User: An aspartate on a target helix sits against this nanobody's second binding loop, and I want to understand the interface around it. The target is an HTH hxlR-type domain-containing protein from Limosilactobacillus.

Target sequence: MTEKKDECGVKYTLDVLEDRWQPRIIFWLGFRPFTIEELHQLLPDLTDVALNEEITSLQKLRIVNPVVDEENKYSLTDDGNDLRNMVLIMSVWGRQQMDDSANRVSTQIIEPEKDASMSELIKYNEKLNEYM

Starting nanobody: QVQLVESGGGLVQPGGSLRLSCAASGFKFDIYTMNWVRQPPGKGLEWVSAISTSGRRIYYADSVEGRFTIIRDNDKKMVYLQMTSLKTEDTAVYYCARVYGYFNFGSTSYIVPEGQGTQVTVSS

Computed backbone of the complex, before any changes:
């Protein structure tokens, strides 16, 4: 998003989120800081080149920052955390619309335990796939 | 080693003012939301205030809004709580605390004090 002729805030936000992988990257970086290597484990279908391009794009938008004095580690900015909240709401709302069942029960994404291991986080992706 | 050191408490009369300080070390201070919580005598923790990583988003419990001001200095790794118009109900041990990512304002369920706290006593 390099031109300023589009002044609609909703369109700006949708352009940021248009990529399939950015909501997942934003989700994980709001759970805790991760290295690129850890993010690869959480997003195994994404190539090294593509992951680095996604991170670079999110940095330019001030959604993520590298963690000072930690190699290849990233965290969300304040703006990134706000965007993550919007992604979570969008995910739940969208899931509810896609589910034509009268038995809709989910009203939020239940996140992993804060001390979960990488292997537990990788398994959590099955749950996350229901929403993203 | 993570350290959060609170200071600046004391004995004041109702209507008085105090400024609390919290010195942080041993962690990446600038990626955490910082909070003040307090523990009144004989009670559990109460959430008081939070300030986002950049300082652009600031939140207060209803009971202190308009009287307390939270400030952070990322260069010095400090958090402050400027308290004015103090009431006897503000009597408590005050702690600063860090939270990463999304946090549930008004809740203390995810907050574990890491420092010794600083005593504030408001008494006639």
């Amino acid at each position: 998003m390099t031109e300023k002729k589009d002044e609609c805030g909703v369109k700006y936000t949708l352009d940021v989120l248009e990529d399939r992988w950015q909501p997942r990257i934003i989700f994980w970086l709001g759970f805790r800081p991760f290295t690129i290597e850890e993010l690869h484990q959480l997003l195994p279908d994404l190539t090294d080149v593509a992951l680095n391009e996604e991170i670079t794009s999110l940095q330019k938008l001030r959604i993520v920052n590298p963690v000072v004095d930690e190699e290849n580690k990233y965290s969300l900015t304040d703006d990134g955390n706000d965007l993550r909240n919007m992604v979570l709401i969008m995910s739940v709302w969208g899931r509810q619309q896609m589910d034509d069942s009268a038995n809709r029960v989910s009203t939020q994404i239940i996140e992993p335990e804060k001390d979960a291991s990488m292997s537990e986080l990788i398994k959590y992706n099955e749950k996350l796939n229901e929403y993203m | 080693q993570v350290q959060l050191v609170e200071s600046g408490g004391g004995l004041v009369q109702p209507g008085g003012s105090l400024r609390l300080s919290c010195a942080a070390s041993g962690f990446k201070f600038d990626i955490y939301t910082m909070n003040w919580v307090r523990q009144p005598p004989g009670k559990g923790l109460e959430w008081v205030s939070a300030i986002s990583t950049s300082g652009r988003r600031i939140y207060y419990a209803d009971s202190v809004e308009g009287r307390f001001t939270i400030i952070r200095d990322n260069d010095k790794k400090m958090v402050y709580l400027q308290m004015t118009s103090l009431k006897t109900e503000d009597t408590a041990v005050y702690y600063c605390a860090r939270v990463y990512g999304y946090f549930n304002f008004g809740s203390t369920s995810y907050i574990v004090p890491e420092g010794q706290g600083t005593q504030v006593t408001v008494s006639s």

Reply: That aspartate is target D78, which hydrogen-bonds to binder S52, T53 and S54 in CDR2. Nearby, binder R56 and R57 pair with the acidic patch of target D79 and D82, while binder Y100 in CDR3 lies against target L29 to P33. Numbering is sequential along each chain, with no antibody scheme. The structures are modeled, so every effect on binding is a prediction, not a measurement. Each variant is compared with its parent, the best design so far.

User: Would you expect I31Y in CDR1 to help this binder engage the target?

Reply: No, it should greatly hinder engagement. Binder I31 rests against target S75, and with tyrosine there is no reliable model of the complex. The ring may be too large for the space.

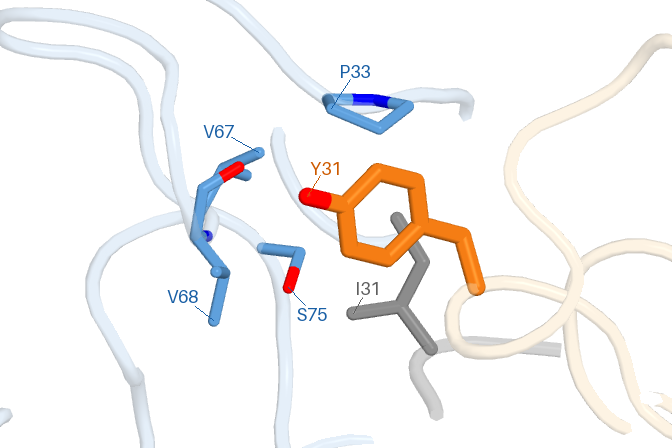
I31Y near target P33, V67, V68 and S75, with the old side chain gray, the new one orange and target residues blue. Only one of the repeated predictions is pictured each time, with dashes for its possible hydrogen bonds; the text goes by what most predictions agree on, which may be fewer bonds.

User: Good or bad for binding: T53Y?

Reply: Very bad, by prediction. Binder T53 hydrogen-bonds to target D78 through both backbone and side chain. The tyrosine variant finds no convincing placement, perhaps because a rigid ring crowds this contact.

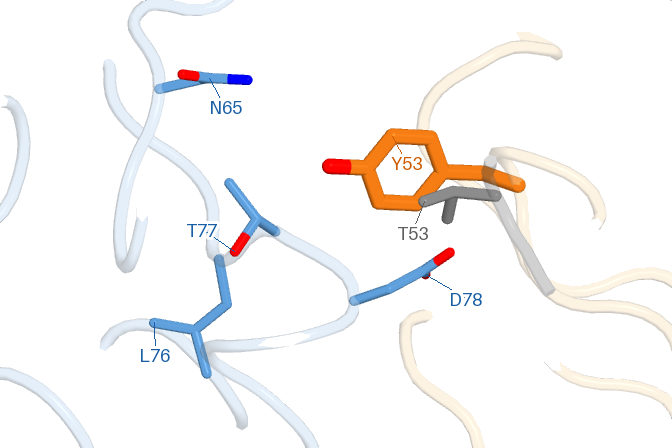
T53Y beside target N65, L76, T77 and D78.

User: Does T53Q strengthen the modeled binding?

Reply: Yes, predicted binding strengthens, and this variant becomes the parent. Glutamine gives up threonine's side-chain bond to target D78 but keeps the backbone one. It also lies against target T77 and D78 and hydrogen-bonds to the backbone of L76, so its longer, flexible reach seems useful.

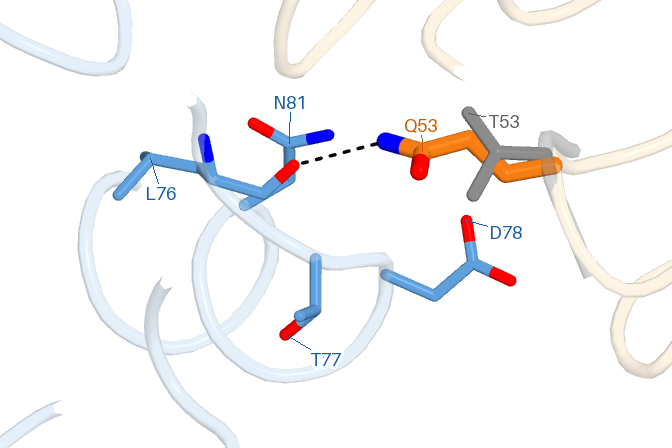
T53Q with target L76, T77, D78 and N81.

User: Evaluate K28S in CDR1: better binder, worse binder, or equivalent?

Reply: Equivalent in the prediction, so the parent stays. Binder K28 leans on target V67 and E70 and bonds to the V68 backbone, whereas serine only grazes them. The lysine's contacts apparently bring little net benefit.

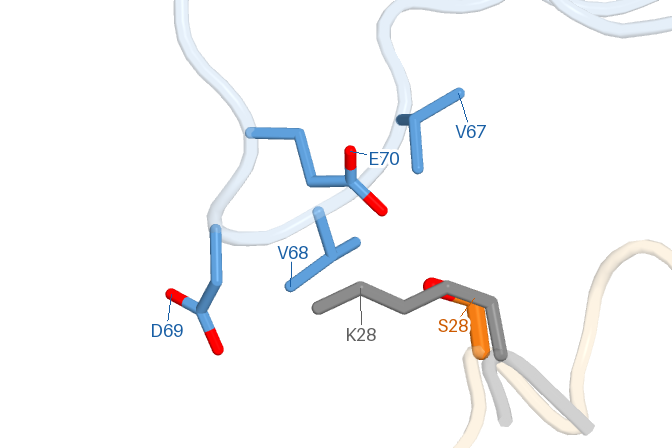
K28S near target V67, V68, D69 and E70.

User: Predict the direction in which I31V with Y102R shifts affinity.

Reply: Downward; predicted affinity drops. Valine settles against target S75, which binder I31 only brushes in this parent. In CDR3, arginine keeps tyrosine's packing with target N81 and N85 and adds a salt bridge to D82. These contacts do not explain the drop, and neither swap can be blamed alone.

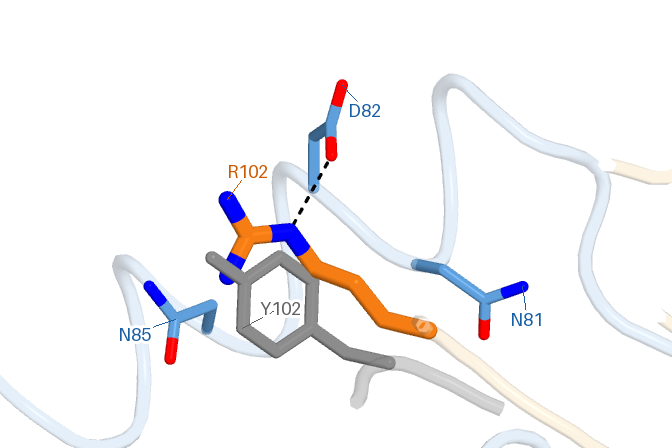
Y102R beside target N81, D82 and N85.

User: Does S52Y sacrifice binding strength?

Reply: Yes, it is expected to. Tyrosine trades serine's hydrogen bond to target D78 for packing along D78, N81 and D82 and a bond to D82. Binder Q53 gains a bond to target N81 but stops packing against D78, and binder R56 loses its salt bridge to target D79. The ring may displace its neighbors.

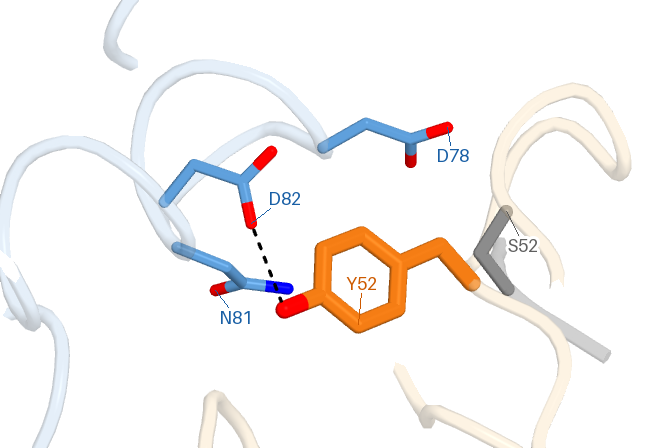
S52Y with target D78, N81 and D82.

User: Would you expect R56K together with F105P to help engagement?

Reply: Yes, the pair should help, and both swaps carry forward. Lysine keeps arginine's salt bridge to target D79, and binder position 105 has no lasting target contact before or after. Proline might restrain CDR3, but the contacts do not explain the gain or show which swap supplies it.

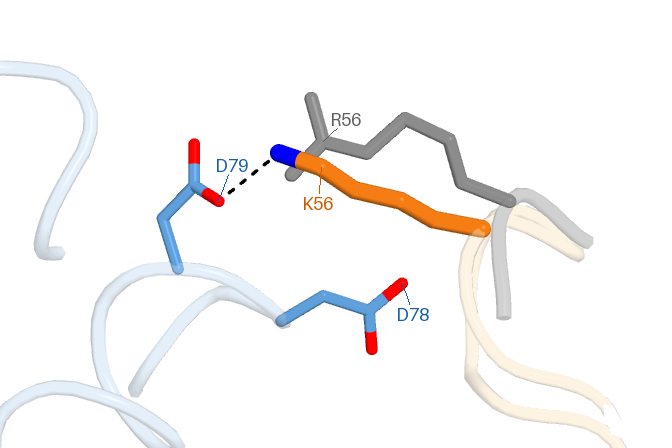
R56K beside target D78 and D79.

User: Good or bad for binding: K28S on this new parent?

Reply: Good, by prediction, and this variant becomes the parent. Serine now hydrogen-bonds to target E70, replacing lysine's contacts with that loop. Binder Y100 meanwhile loses its packing with target L29 and a bond to the L76 backbone. The same swap is neutral in the earlier parent, so its value seems to depend on the rest of the binder.

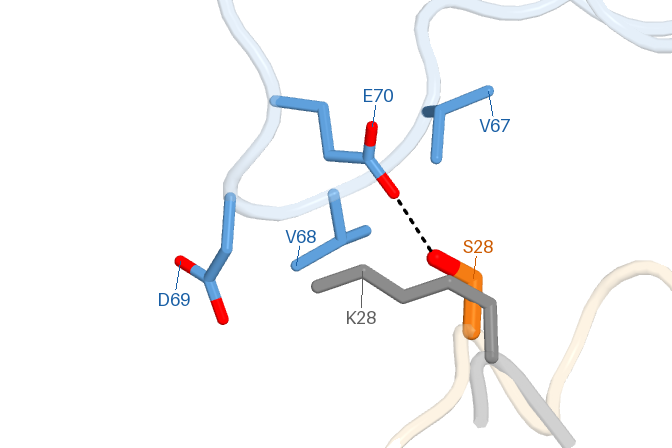
K28S with target V67, V68, D69 and E70.

User: Does Y102T strengthen the modeled binding?

Reply: No, predicted binding gets weaker. Binder Y102 spans target N81, D82 and N85, while threonine reaches only N85, though it adds a hydrogen bond there. Binder Y100 regains its contacts with target L29 and L76, but that apparently cannot offset covering less of the helix.

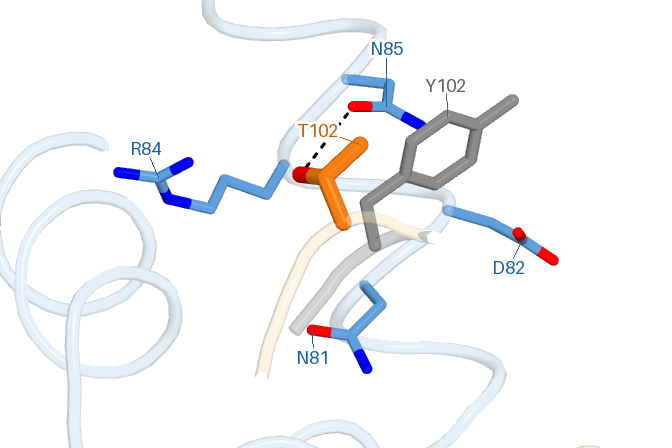
Y102T near target N81, D82, R84 and N85.

User: Evaluate Q53R: better binder, worse binder, or equivalent?

Reply: A far worse binder, as modeled. Arginine keeps glutamine's contacts with target L76, T77 and D78, and binder R57 even gains packing with target D78 and a salt bridge to D79. The contacts leave the loss unexplained, although partly burying a charge could be costly.

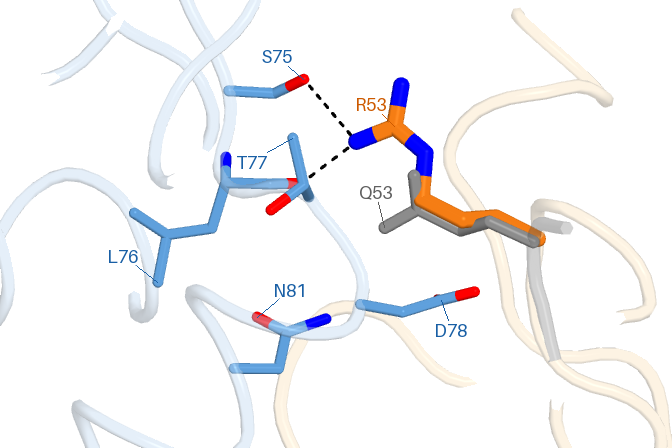
Q53R among target S75, L76, T77, D78 and N81.

User: Predict the direction in which Q53V with R57W shifts affinity.

Reply: Sharply downward, the prediction says. Valine keeps only the backbone bond to target D78. Tryptophan rests against that aspartate but forfeits arginine's salt bridge to target D82, and binder Y102 loses its packing with target N81 and D82. The missing polar contacts probably matter, though the two swaps cannot be separated.

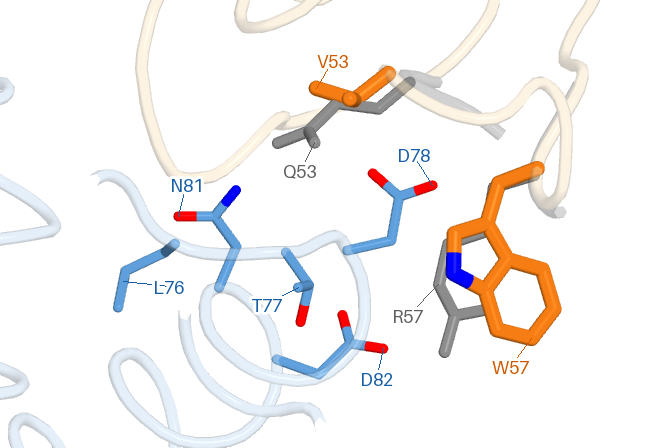
Q53V and R57W with target L76, T77, D78, N81 and D82.

User: Does Y102W with T108I sacrifice binding strength?

Reply: Yes, predicted strength is lost. Tryptophan still lies against target N81 and N85 but no longer D82, while binder Y100 regains packing with target L29. Binder position 108 makes no persistent target contact with either residue. The larger ring may fit the helix less well, but T108I could also contribute.

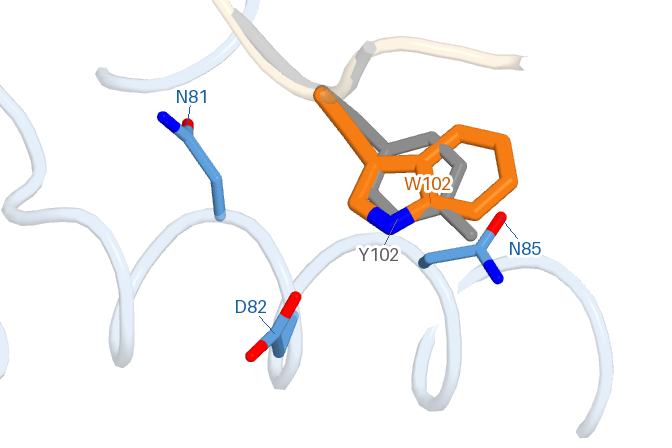
Y102W beside target N81, D82 and N85.

User: Would you expect Q53K to help engagement?

Reply: No, it should hinder engagement severely. Lysine keeps the bonds to target L76 and D78 but not the packing with T77. Binder R57 gains contact with target D78 and takes over the D79 salt bridge from binder K56, and binder Y102 slips off target D82. Together with Q53R, this suggests that positive charge suits position 53 poorly despite the acids nearby.

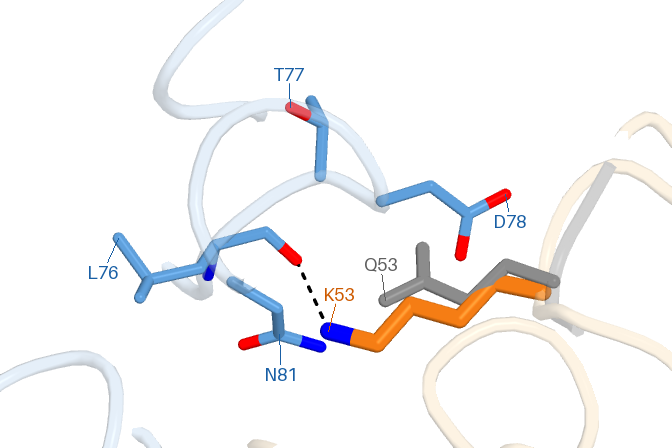
Q53K with target L76, T77, D78 and N81.

User: Good or bad for binding: Y100S?

Reply: Predicted to be very bad. Binder Y100 bonds to the backbone of target L29 and nestles against G30, F31, R32, P33 and S75. With serine, no dependable bound arrangement emerges, which suggests the ring is an anchor.

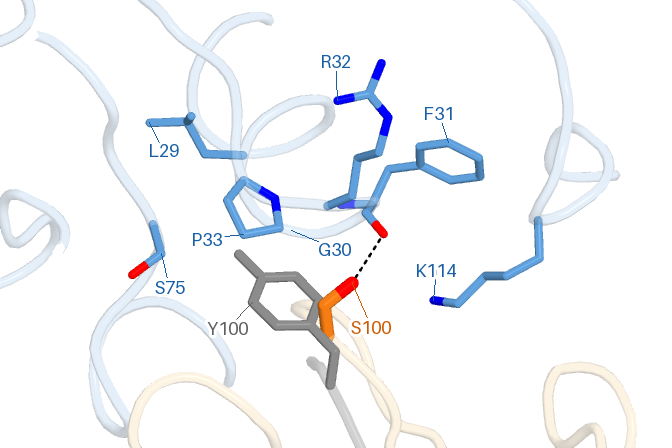
Y100S near target L29 to P33, S75 and K114.

User: Does S54Y strengthen the modeled binding?

Reply: No, computed binding gets much weaker. Tyrosine keeps the backbone bond to target D78 but loses the one from serine's hydroxyl. Binder K56 gains contact with target D78, and binder Y100 with target L29 and L76, yet the small, closely placed hydroxyl seems to matter more.

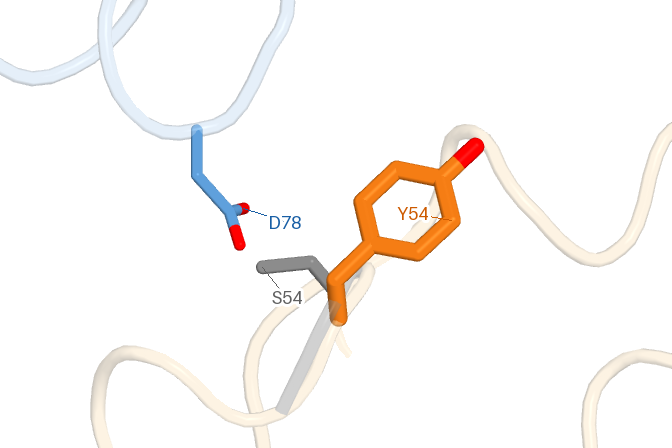
S54Y beside target D78.

User: Evaluate Y100W: better binder, worse binder, or equivalent?

Reply: A much worse binder in the prediction. Tyrosine's fit against target L29 to P33 and S75 gives way to an uncertain placement of the binder. Since serine also fares badly, the site probably needs both tyrosine's ring size and its hydroxyl position.

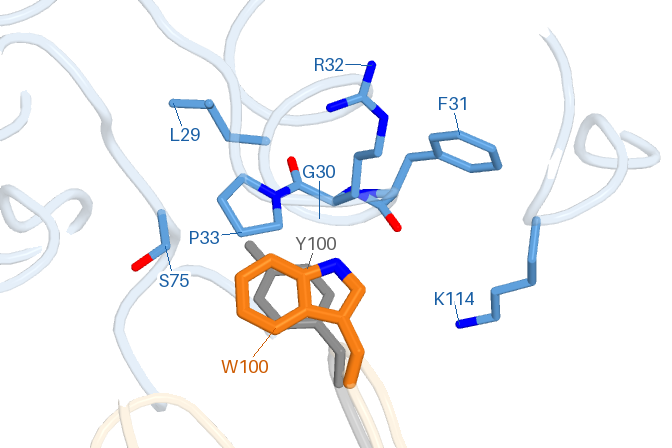
Y100W near target L29 to P33, S75 and K114.

User: Predict the direction in which S52Y with G101H shifts affinity.

Reply: Downward; predicted affinity falls steeply. Tyrosine again loses serine's bond to target D78, leaning on it and bonding to D82 instead. Where glycine only skims target G30 and N81, histidine presses against both and R84, and bonds to R84 and N85.

Elsewhere, binder Q53 gains a bond to target N81 and binder Y100 gains packing with target L29. However, binder S28, Q53 and Y102 lose contacts with target E70, T77 and N81, respectively. The added bulk may shift the whole interface, though G101H is not seen alone.

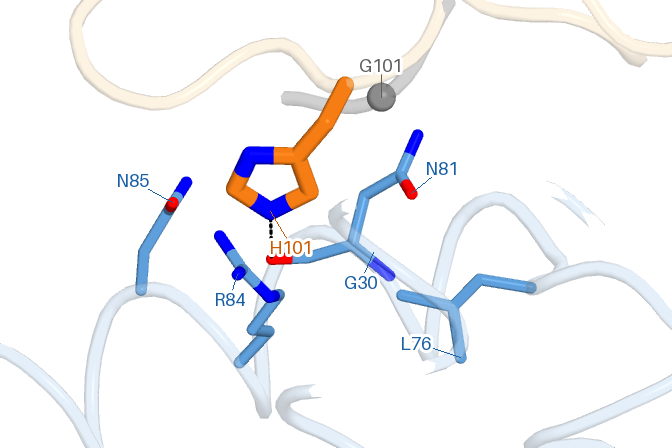
G101H among target G30, L76, N81, R84 and N85.

User: Which design ranks best overall?

Reply: The variant carrying K28S, T53Q, R56K and F105P, which is predicted to bind far better than the start.

Its sequence: QVQLVESGGGLVQPGGSLRLSCAASGFSFDIYTMNWVRQPPGKGLEWVSAISQSGKRIYYADSVEGRFTIIRDNDKKMVYLQMTSLKTEDTAVYYCARVYGYFNPGSTSYIVPEGQGTQVTVSS

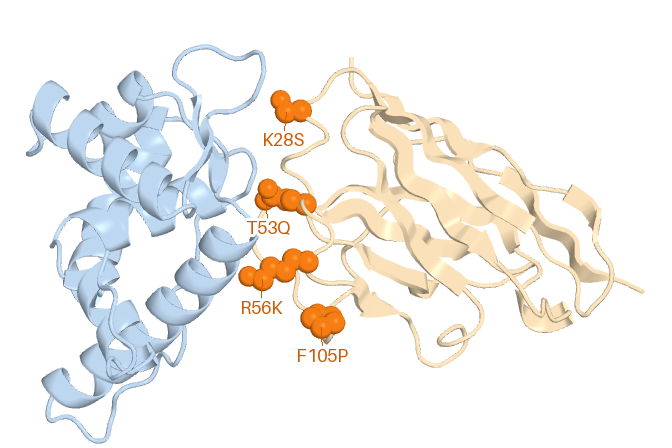
The whole final complex, with the target pale blue, the binder pale orange and side chains that differ from the start as orange spheres.

User: What does this target want from a binder?

Reply: The predictions favor small hydroxyl side chains at binder 52 and 54 to hold target D78, with a neutral glutamine at 53 reaching the target L76 backbone. The favored design also pairs binder K56 and R57 with target D79 and D82. Tyrosine is preferred at binder 100, against target L29 to P33, and at binder 102, across target N81, D82 and N85. Serine at binder 28 can help, depending on context, and proline at 105 is supported only alongside K56.

The predictions argue against tyrosine at binder 31 or 52 through 54, positive charge at 53, and either shrinking or enlarging Y100. They also caution against choosing a swap just because it adds contacts, since several variants gain them and still rank lower.